An aspartate on a loop of the target, the ribonuclease P protein component, sat salt-bridged to two arginines of the starting nanobody. All structures here were computed rather than measured, so every binding effect is a prediction.

Target: MTPPETPTSGTATQGTESPAVSVCLDVMKKRSDFLAAARARKQGTKAMMVQARKRRATESVDPDVIRIGYTCSKKVGNAVARNRAKRRMREVARLVLPKVGKPGWDYVLIGRRDETAVRDFVSLQGDLKYALKKLHSDG

Starting nanobody: EVQLVESGGGLVQAGGSLRLFCAASGFTDTIATDAWLRQAPGKRREWVALIRDDGTTFYADSVKDRFTISRDNAKNTVSLQMNSLKPEDTAIYFCARRLSLFSRLWGQGTQVTVSS

Computed backbone of the complex, before any changes:
């Protein structure tokens, strides 16, 4: 439940006893963040390439937040094909990251030509789980 | 049932000190990652300090060496000692506790105002 956006005047007082809850997952949008992830370790799978990095303590980013980025090369196809691949990667990340993601890490999922859009969804989840297990074991 | 309540905010002159407290109640698990964040007027909320369940602490560059986060597990409180305060530290300060990998419980916040 999000906190109230606007304080209500004194005409209708509603209790706000419920605690405010927010999400600790940010979608990466800055090119510099993508570039930093591209210089870090990566793990390929059948349907995607995964980059992962543990953020340094000197970065001004909340160490409890997980950041996730999605991209495709132009080899995946036109904008429609790329958006479809990204949608599938976002859904897989929503299911897998809560179980195996680590606070303070950046992840970038990179769609592959012909595989990301059509791979069996359970298998796609397995690909991400495998990649993260490998990438986390080197840290 | 679960809640976080901040206290200790107020008006202080530059160079002064304040200690903020965050009382956690209704939790059955004492192992937690807790944080202080702040939101200055016209700015996005930014993290300030964090203490992990294993006791490891982290600080934003802007407060490093001036602020200290600590936890009292017996009282289920987290505190933020703020020294050498600057007008730039003026903000609403929130404590937060991680509930799951992707979710964090927030308190209502306490105002800190640092006058020059």
């Amino acid at each position: 439940m999000t906190p109230p956006e606007t304080p209500t005047s004194g005409t209708a007082t509603q209790g706000t006893e419920s605690p405010a809850v927010s999400v600790c997952l940010d979608v990466m949008k800055k090119r510099s963040d993508f570039l930093a992830a591209a210089r870090a370790r990566k793990q390929g799978t059948k349907a995607m390439m995964v980059q992962a990095r543990k953020r340094r303590a000197t970065e001004s980013v909340d160490p409890d937040v997980i950041r996730i980025g999605y991209t495709c090369s132009k080899k995946v196809g036109n904008a429609v094909a790329r958006n479809r691949a990204k949608r599938r990667m976002r859904e897989v990340a929503r299911l897998v990251l809560p179980k195996v993601g680590k606070p303070g890490w950046d992840y970038v999922l990179i769609g592959r030509r012909d595989e990301t859009a059509v791979r069996d969804f359970v298998s796609l989840q397995g690909d991400l789980k495998y990649a993260l297990k490998k990438l986390h074991s080197d840290g | 049932e679960v809640q976080l309540v901040e206290s200790g905010g107020g008006l202080v002159q530059a160079g002064g000190s304040l200690r903020l407290f965050c009382a956690a109640s209704g939790f059955t698990d004492t192992i937690a990652t807790d944080a202080w964040l702040r939101q200055a007027p016209g700015k996005r909320r930014e993290w300030v300090a964090l203490i992990r369940d294993d006791g490891t602490t982290f600080y934003a560059d802007s407060v490093k060496d001036r602020f200290t986060i600590s936890r009292d597990n017996a009282k289920n409180t987290v505190s933020l000692q703020m020294n050498s305060l600057k007008p730039e530290d003026t903000a609403i300060y929130f404590c937060a506790r991680r509930l799951s990998l992707f979710s964090r419980l927030w308190g209502q916040g306490t105002q800190v105002t640092v006058s020059s």

That aspartate was Asp64, and its partners were the binder's Arg98 and Arg104 in CDR3 (numbering is sequential along each chain, not an antibody scheme). Next to it, target Pro63 lay against binder Trp47, Leu50 and Phe58. Binder Phe102, Arg104 and Trp106 made backbone hydrogen bonds with target Cys24, Ser22 and Ala20, respectively, in the manner of paired strands.

The first variant, L105S, replaced a CDR3 leucine that rested on target Pro19. With this edit, the binder was predicted to grip the target worse. No reliable pose emerged, but a small polar serine plausibly gave up useful nonpolar contact with the proline ring.

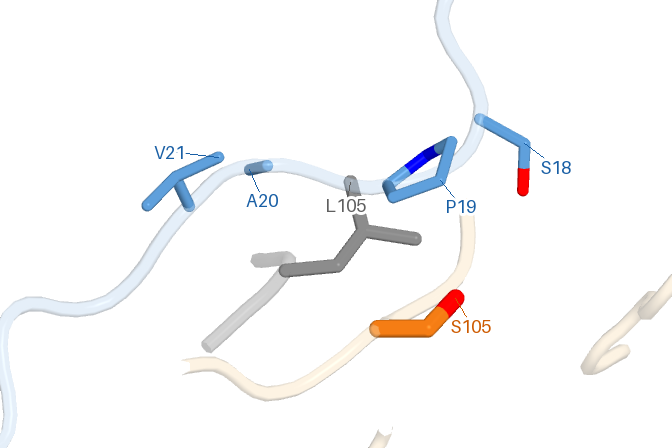
L105S is shown by target Pro19 and Val21, with the old side chain gray, the new one orange and target residues blue. Only one of the repeated predictions is pictured each time, with dashes for its possible hydrogen bonds; some don't hold up in repeat predictions, and the text doesn't count them.

L50H/L101I/L105Y changed three leucines: Leu50 on target Pro63 and Asp64, Leu101 on target Ile66, Pro98, Gly101 and Pro103, and Leu105 on target Pro19. Carrying these edits, the binder was expected to bind worse than the working design, still the starting sequence. Its placement was uncertain, and the loss could not be assigned to one edit.

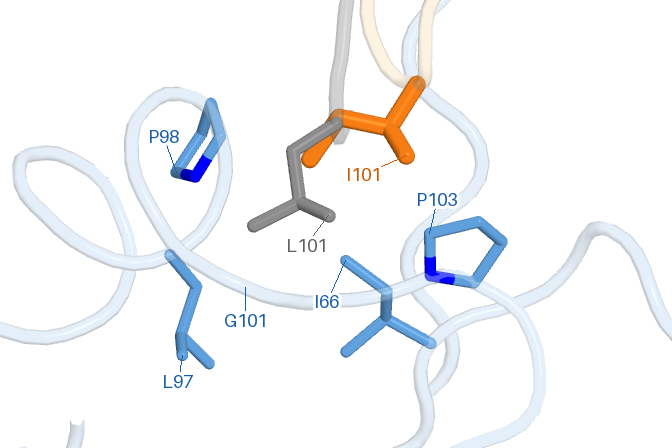
L101I is shown with target Ile66, Pro98 and Pro103.

D34Y/S100R/R104W altered two residues without steady target contact, along with Arg104, which lay against target Cys24 and formed salt bridges with Asp62 and Asp64. For this variant, predicted binding deteriorated sharply. The new contacts could not be trusted, but tryptophan has no charge to offer those aspartates, making it the likeliest cause.

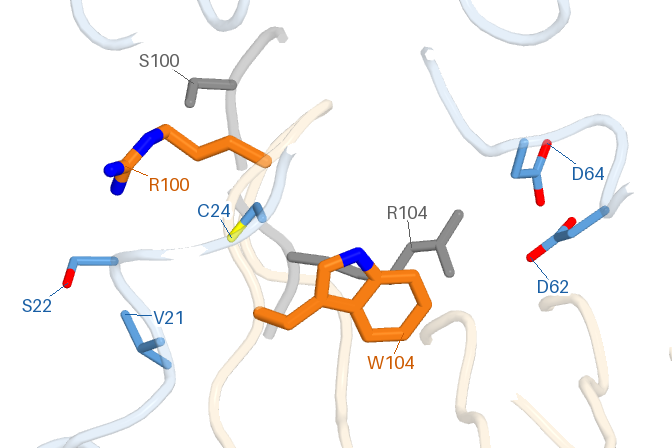
R104W and S100R are shown with target Val21, Cys24, Asp62 and Asp64.

In R52K/D54S/F102I, the outgoing Arg52 had only grazed target Pro63 and Pro103, and Asp54 had no lasting contact. Phe102 had leaned on target Leu25, Ile66, Leu97 and Pro98. Computed binding went up, and this became the working design.

Ile102 kept the backbone bond to target Cys24 and settled against Val23 and Pro98, while neither new CDR2 residue held a contact. The pose shifted, bringing binder Asp61 onto target Ser60 and taking binder Leu101 off target Ile66 and Gly101. The compact, branched isoleucine may have fitted better beside the target strand, although its effect was not isolated.

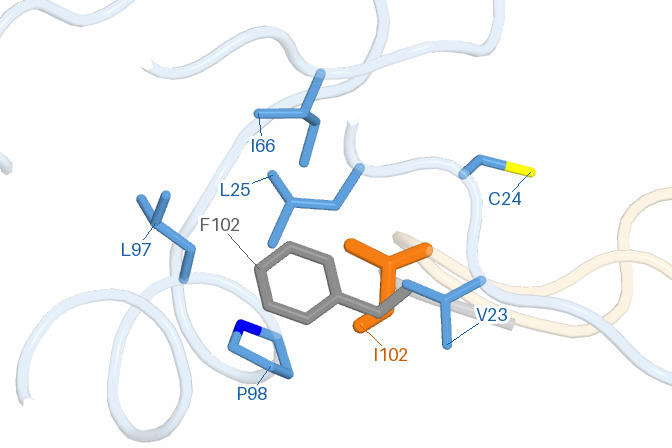
F102I is shown among target Val23, Cys24, Leu25, Ile66, Leu97 and Pro98.

F58L/I102L/R104Y replaced the ring lying on target Ala57 and Pro63, the isoleucine on target Val23 and Pro98, and the arginine paired with target Asp62. For modelled binding, the combination was severely detrimental. No dependable pose was found; the lost charge was again a suspect, possibly compounded by altered packing at the other two positions.

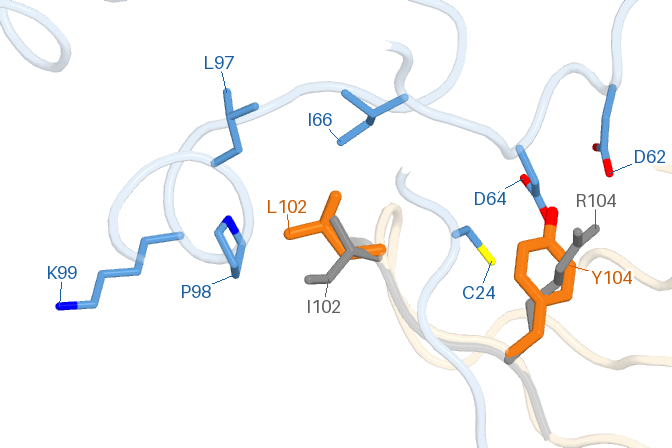
R104Y and I102L are overlaid on the earlier pose, near target Cys24, Asp62, Asp64 and Pro98.

L99V/R104G/L105W edited the leucines touching target Val21 and Pro19 and removed the side chain that reached target Asp62. Predicted binding after these edits was greatly reduced, and the binder's position was unresolved. Glycine would forfeit the salt bridge and might loosen the backbone pairing, though the other edits may have contributed.

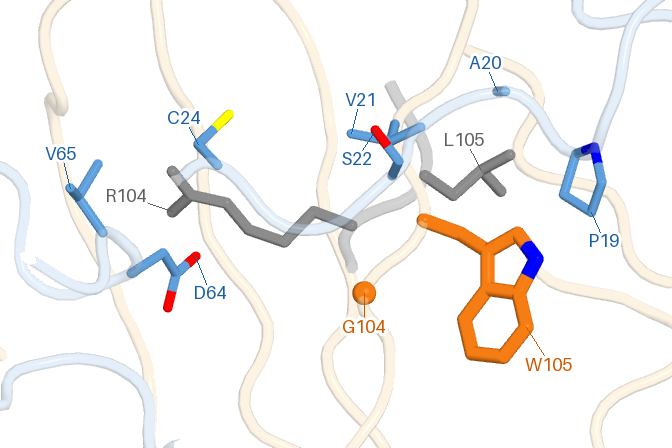
R104G and L105W are shown with target Pro19, Val21, Ser22 and Asp64.

D53G changed a single CDR2 residue with no steady partner on the target. With it, the binder was predicted to grip about the same, and the edit was not kept. Glycine made no stable contact either, suggesting that this side chain mattered little.

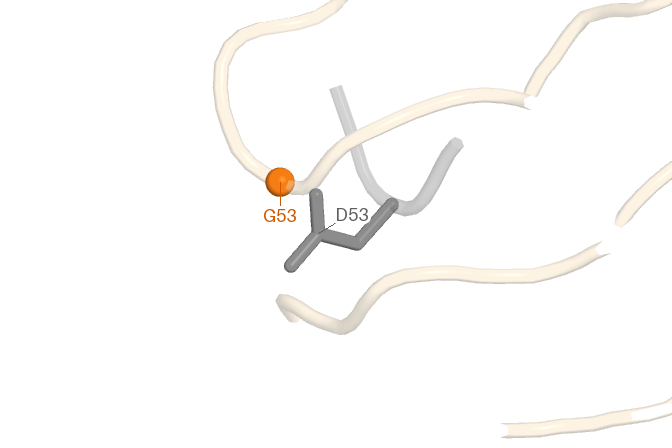
D53G is shown with no target residue close enough to draw.

D53G/T57I/I102F combined two edits at noncontacting CDR2 positions with a return to phenylalanine where Ile102 touched target Val23 and Pro98. Carrying them, the binder was computed to bind worse than the working design. The ring regained target Leu25, Ile66 and Leu97, and binder Leu101 regained target Gly101, but binder Asp61 lost its hydrogen bond and packing with target Ser60. Since D53G alone was neutral and Ile57 made no steady contact, the ring seemed the likelier cause.

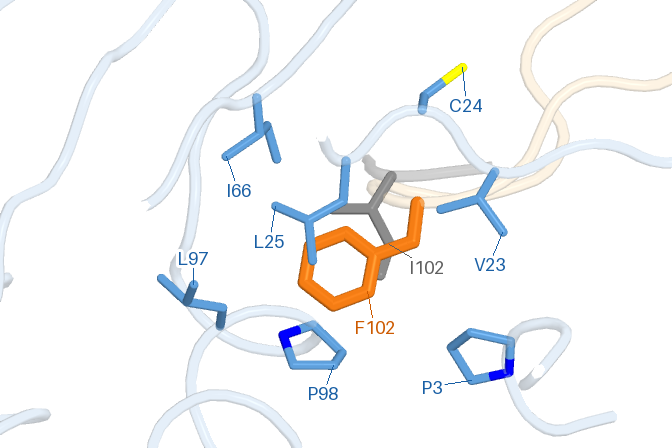
I102F is shown with target Val23, Leu25, Ile66, Leu97 and Pro98.

Y59I/R98K/L105T changed the noncontacting Tyr59, the leucine on target Pro19, and Arg98, which bridged to target Asp64 and touched Pro103. For this variant, expected binding deteriorated badly, leaving no trustworthy pose. Lysine keeps the charge but lacks arginine's broad hydrogen-bonding tip, and threonine offers less nonpolar surface than leucine; either could have mattered.

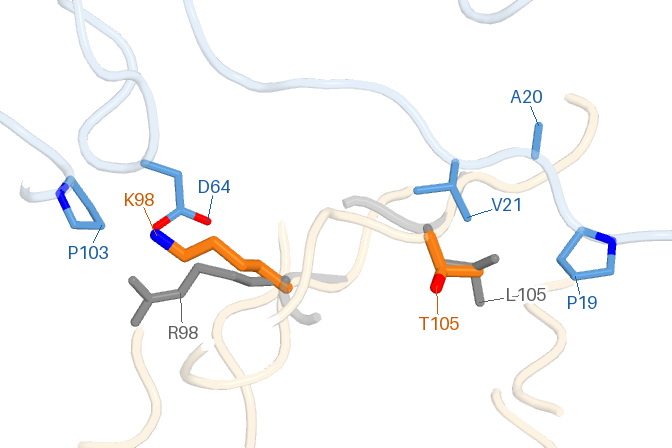
R98K and L105T are overlaid on the earlier pose, near target Pro19, Asp64 and Pro103.

Y59S/I102L/L105F again altered Tyr59, together with the isoleucine against target Val23 and Pro98 and the leucine against target Pro19. Computed binding fell far below that of the working design. With no credible placement, the contacts could not explain so large a drop.

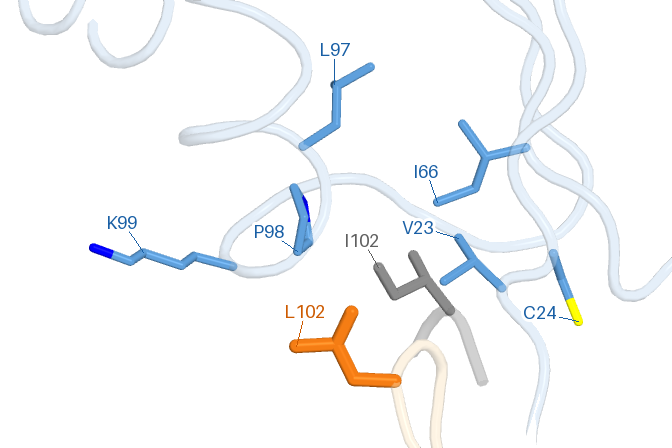
I102L is overlaid on the earlier pose, near target Val23, Ile66 and Pro98.

L50F enlarged the CDR2 leucine that sat against target Pro63 and Asp64. For predicted binding, this one edit was highly detrimental. The complex could not be placed reliably, but the ring was probably too bulky for the space beside the target loop. A need for leucine's shape would also fit the earlier loss involving L50H.

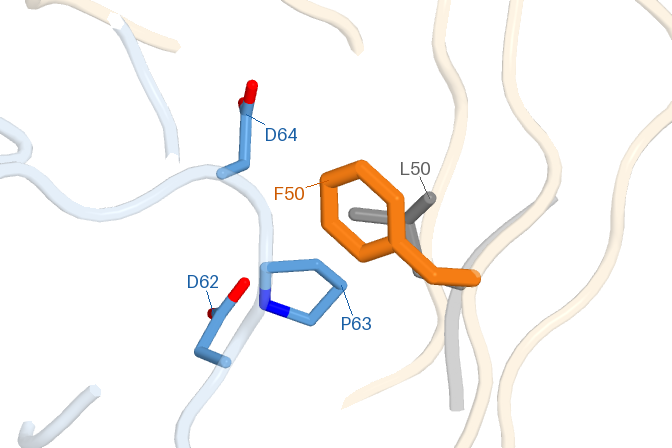
L50F is shown beside target Asp62, Pro63 and Asp64.

S54D/I102F/R104Y reverted the noncontacting Ser54 and the isoleucine on target Val23 and Pro98, and replaced the arginine bridging to target Asp62. Modelled binding afterwards was much reduced, with no settled pose. Both restored residues had been tolerated in the starting design, which pointed tentatively to the missing arginine.

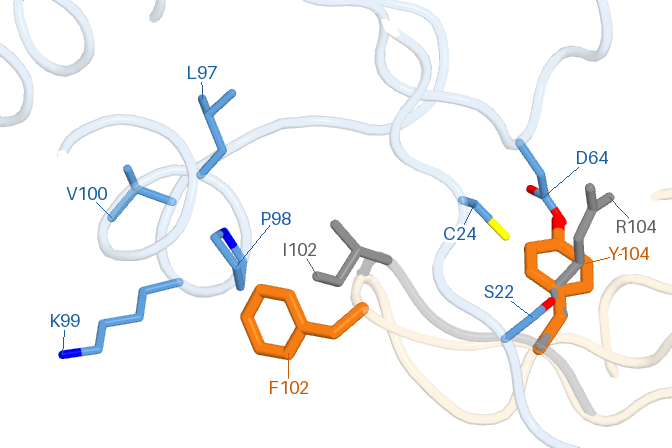
I102F and R104Y are overlaid on the earlier pose, near target Ser22, Cys24, Asp64 and Pro98.

D53G/S100G/L105Y put glycines at two positions without steady contacts and tyrosine in place of the leucine on target Pro19. With these edits, the binder was predicted to grip better, and all three passed into the working design. Tyr105 lay on target Val21 in a shifted pose, binder Leu99 left that valine, and binder Thr33 met target Asp64.

The tyrosine may have covered the target strand better, or Gly100 may have let CDR3 rearrange. L105Y had also appeared in an earlier losing combination, a reminder that a group's result does not judge each member.

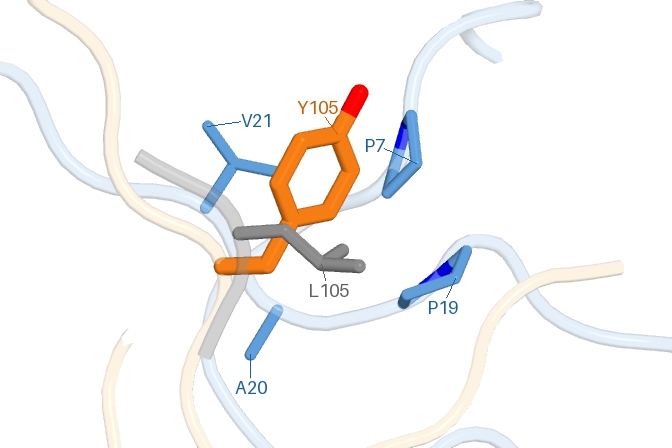
L105Y is shown with target Pro7, Pro19, Ala20 and Val21.

T33S removed a methyl group from the CDR1 threonine now resting on target Asp64. Carrying it, the binder was expected to bind better than the working design, and the edit was kept. Ser33 hydrogen-bonded to that aspartate, probably because the smaller side chain could turn its hydroxyl toward the carboxylate. Elsewhere, binder Arg45 gained a hydrogen bond to target Thr6, while binder Arg44 came near the like charge of target Lys29.

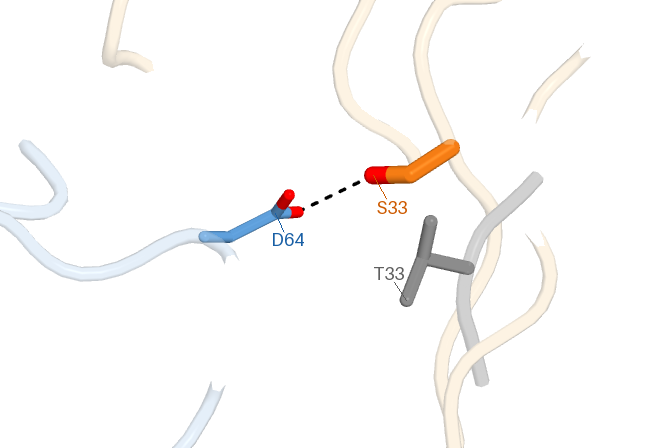
T33S is shown beside target Asp64.

S33T/I102F/R104F replaced the serine bonded to target Asp64, the isoleucine on target Val23, Ile66 and Pro98, and the arginine bridging target Asp62 and Asp64. For this variant, predicted binding deteriorated steeply. No firm pose remained, but undoing the serine edit and removing the charge probably weakened the hold on the acidic loop from two sides.

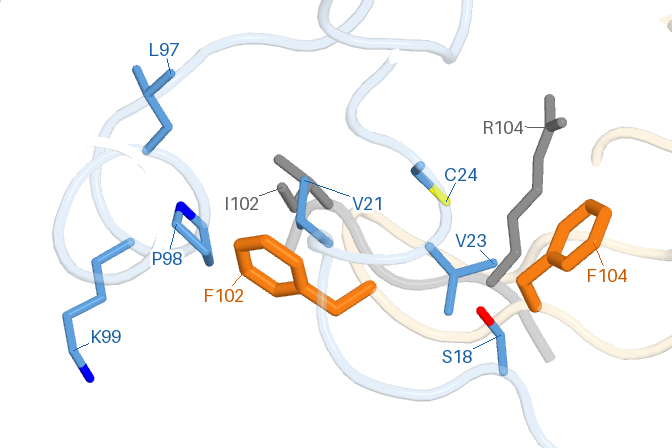
I102F and R104F are shown with target Val21, Val23, Cys24 and Pro98.

The best design overall was therefore T33S/R52K/D53G/D54S/S100G/F102I/L105Y, which had a confidently modelled interface and was predicted to bind far better than the start.

Final nanobody: EVQLVESGGGLVQAGGSLRLFCAASGFTDTIASDAWLRQAPGKRREWVALIKGSGTTFYADSVKDRFTISRDNAKNTVSLQMNSLKPEDTAIYFCARRLGLISRYWGQGTQVTVSS

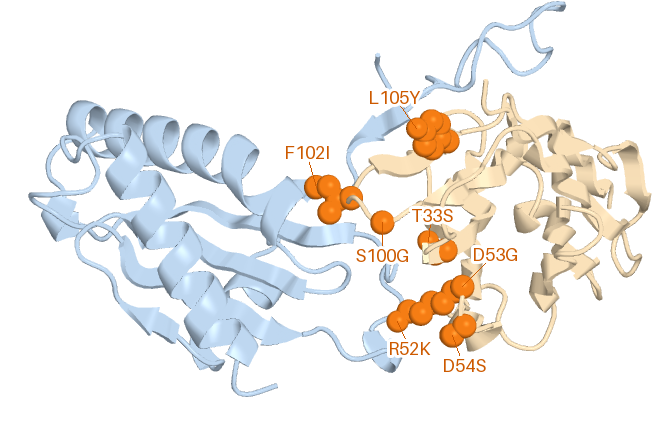
The final complex is shown with the target pale blue, the binder pale orange and side chains that differ from the start as orange spheres.

The predictions favored a binder that met target Asp64 with arginines at 98 and 104 and a small hydroxyl at 33, with Arg104 also reaching target Asp62. Around target Pro63, they favored leucine at binder position 50, alongside the aromatic Trp47 and Phe58. Binder positions 102, 104 and 106 carried the backbone pairing. The best design placed isoleucine at 102 against target Val23, Ile66 and Pro98, and tyrosine at 105 over target Pro19 and Val21, though neither was tested alone.

The clearest things to avoid were phenylalanine at 50 and serine at 105, each of which lowered predicted binding by itself. Every variant that gave up Arg98 or Arg104 was also predicted to bind far worse, although always in the company of other edits.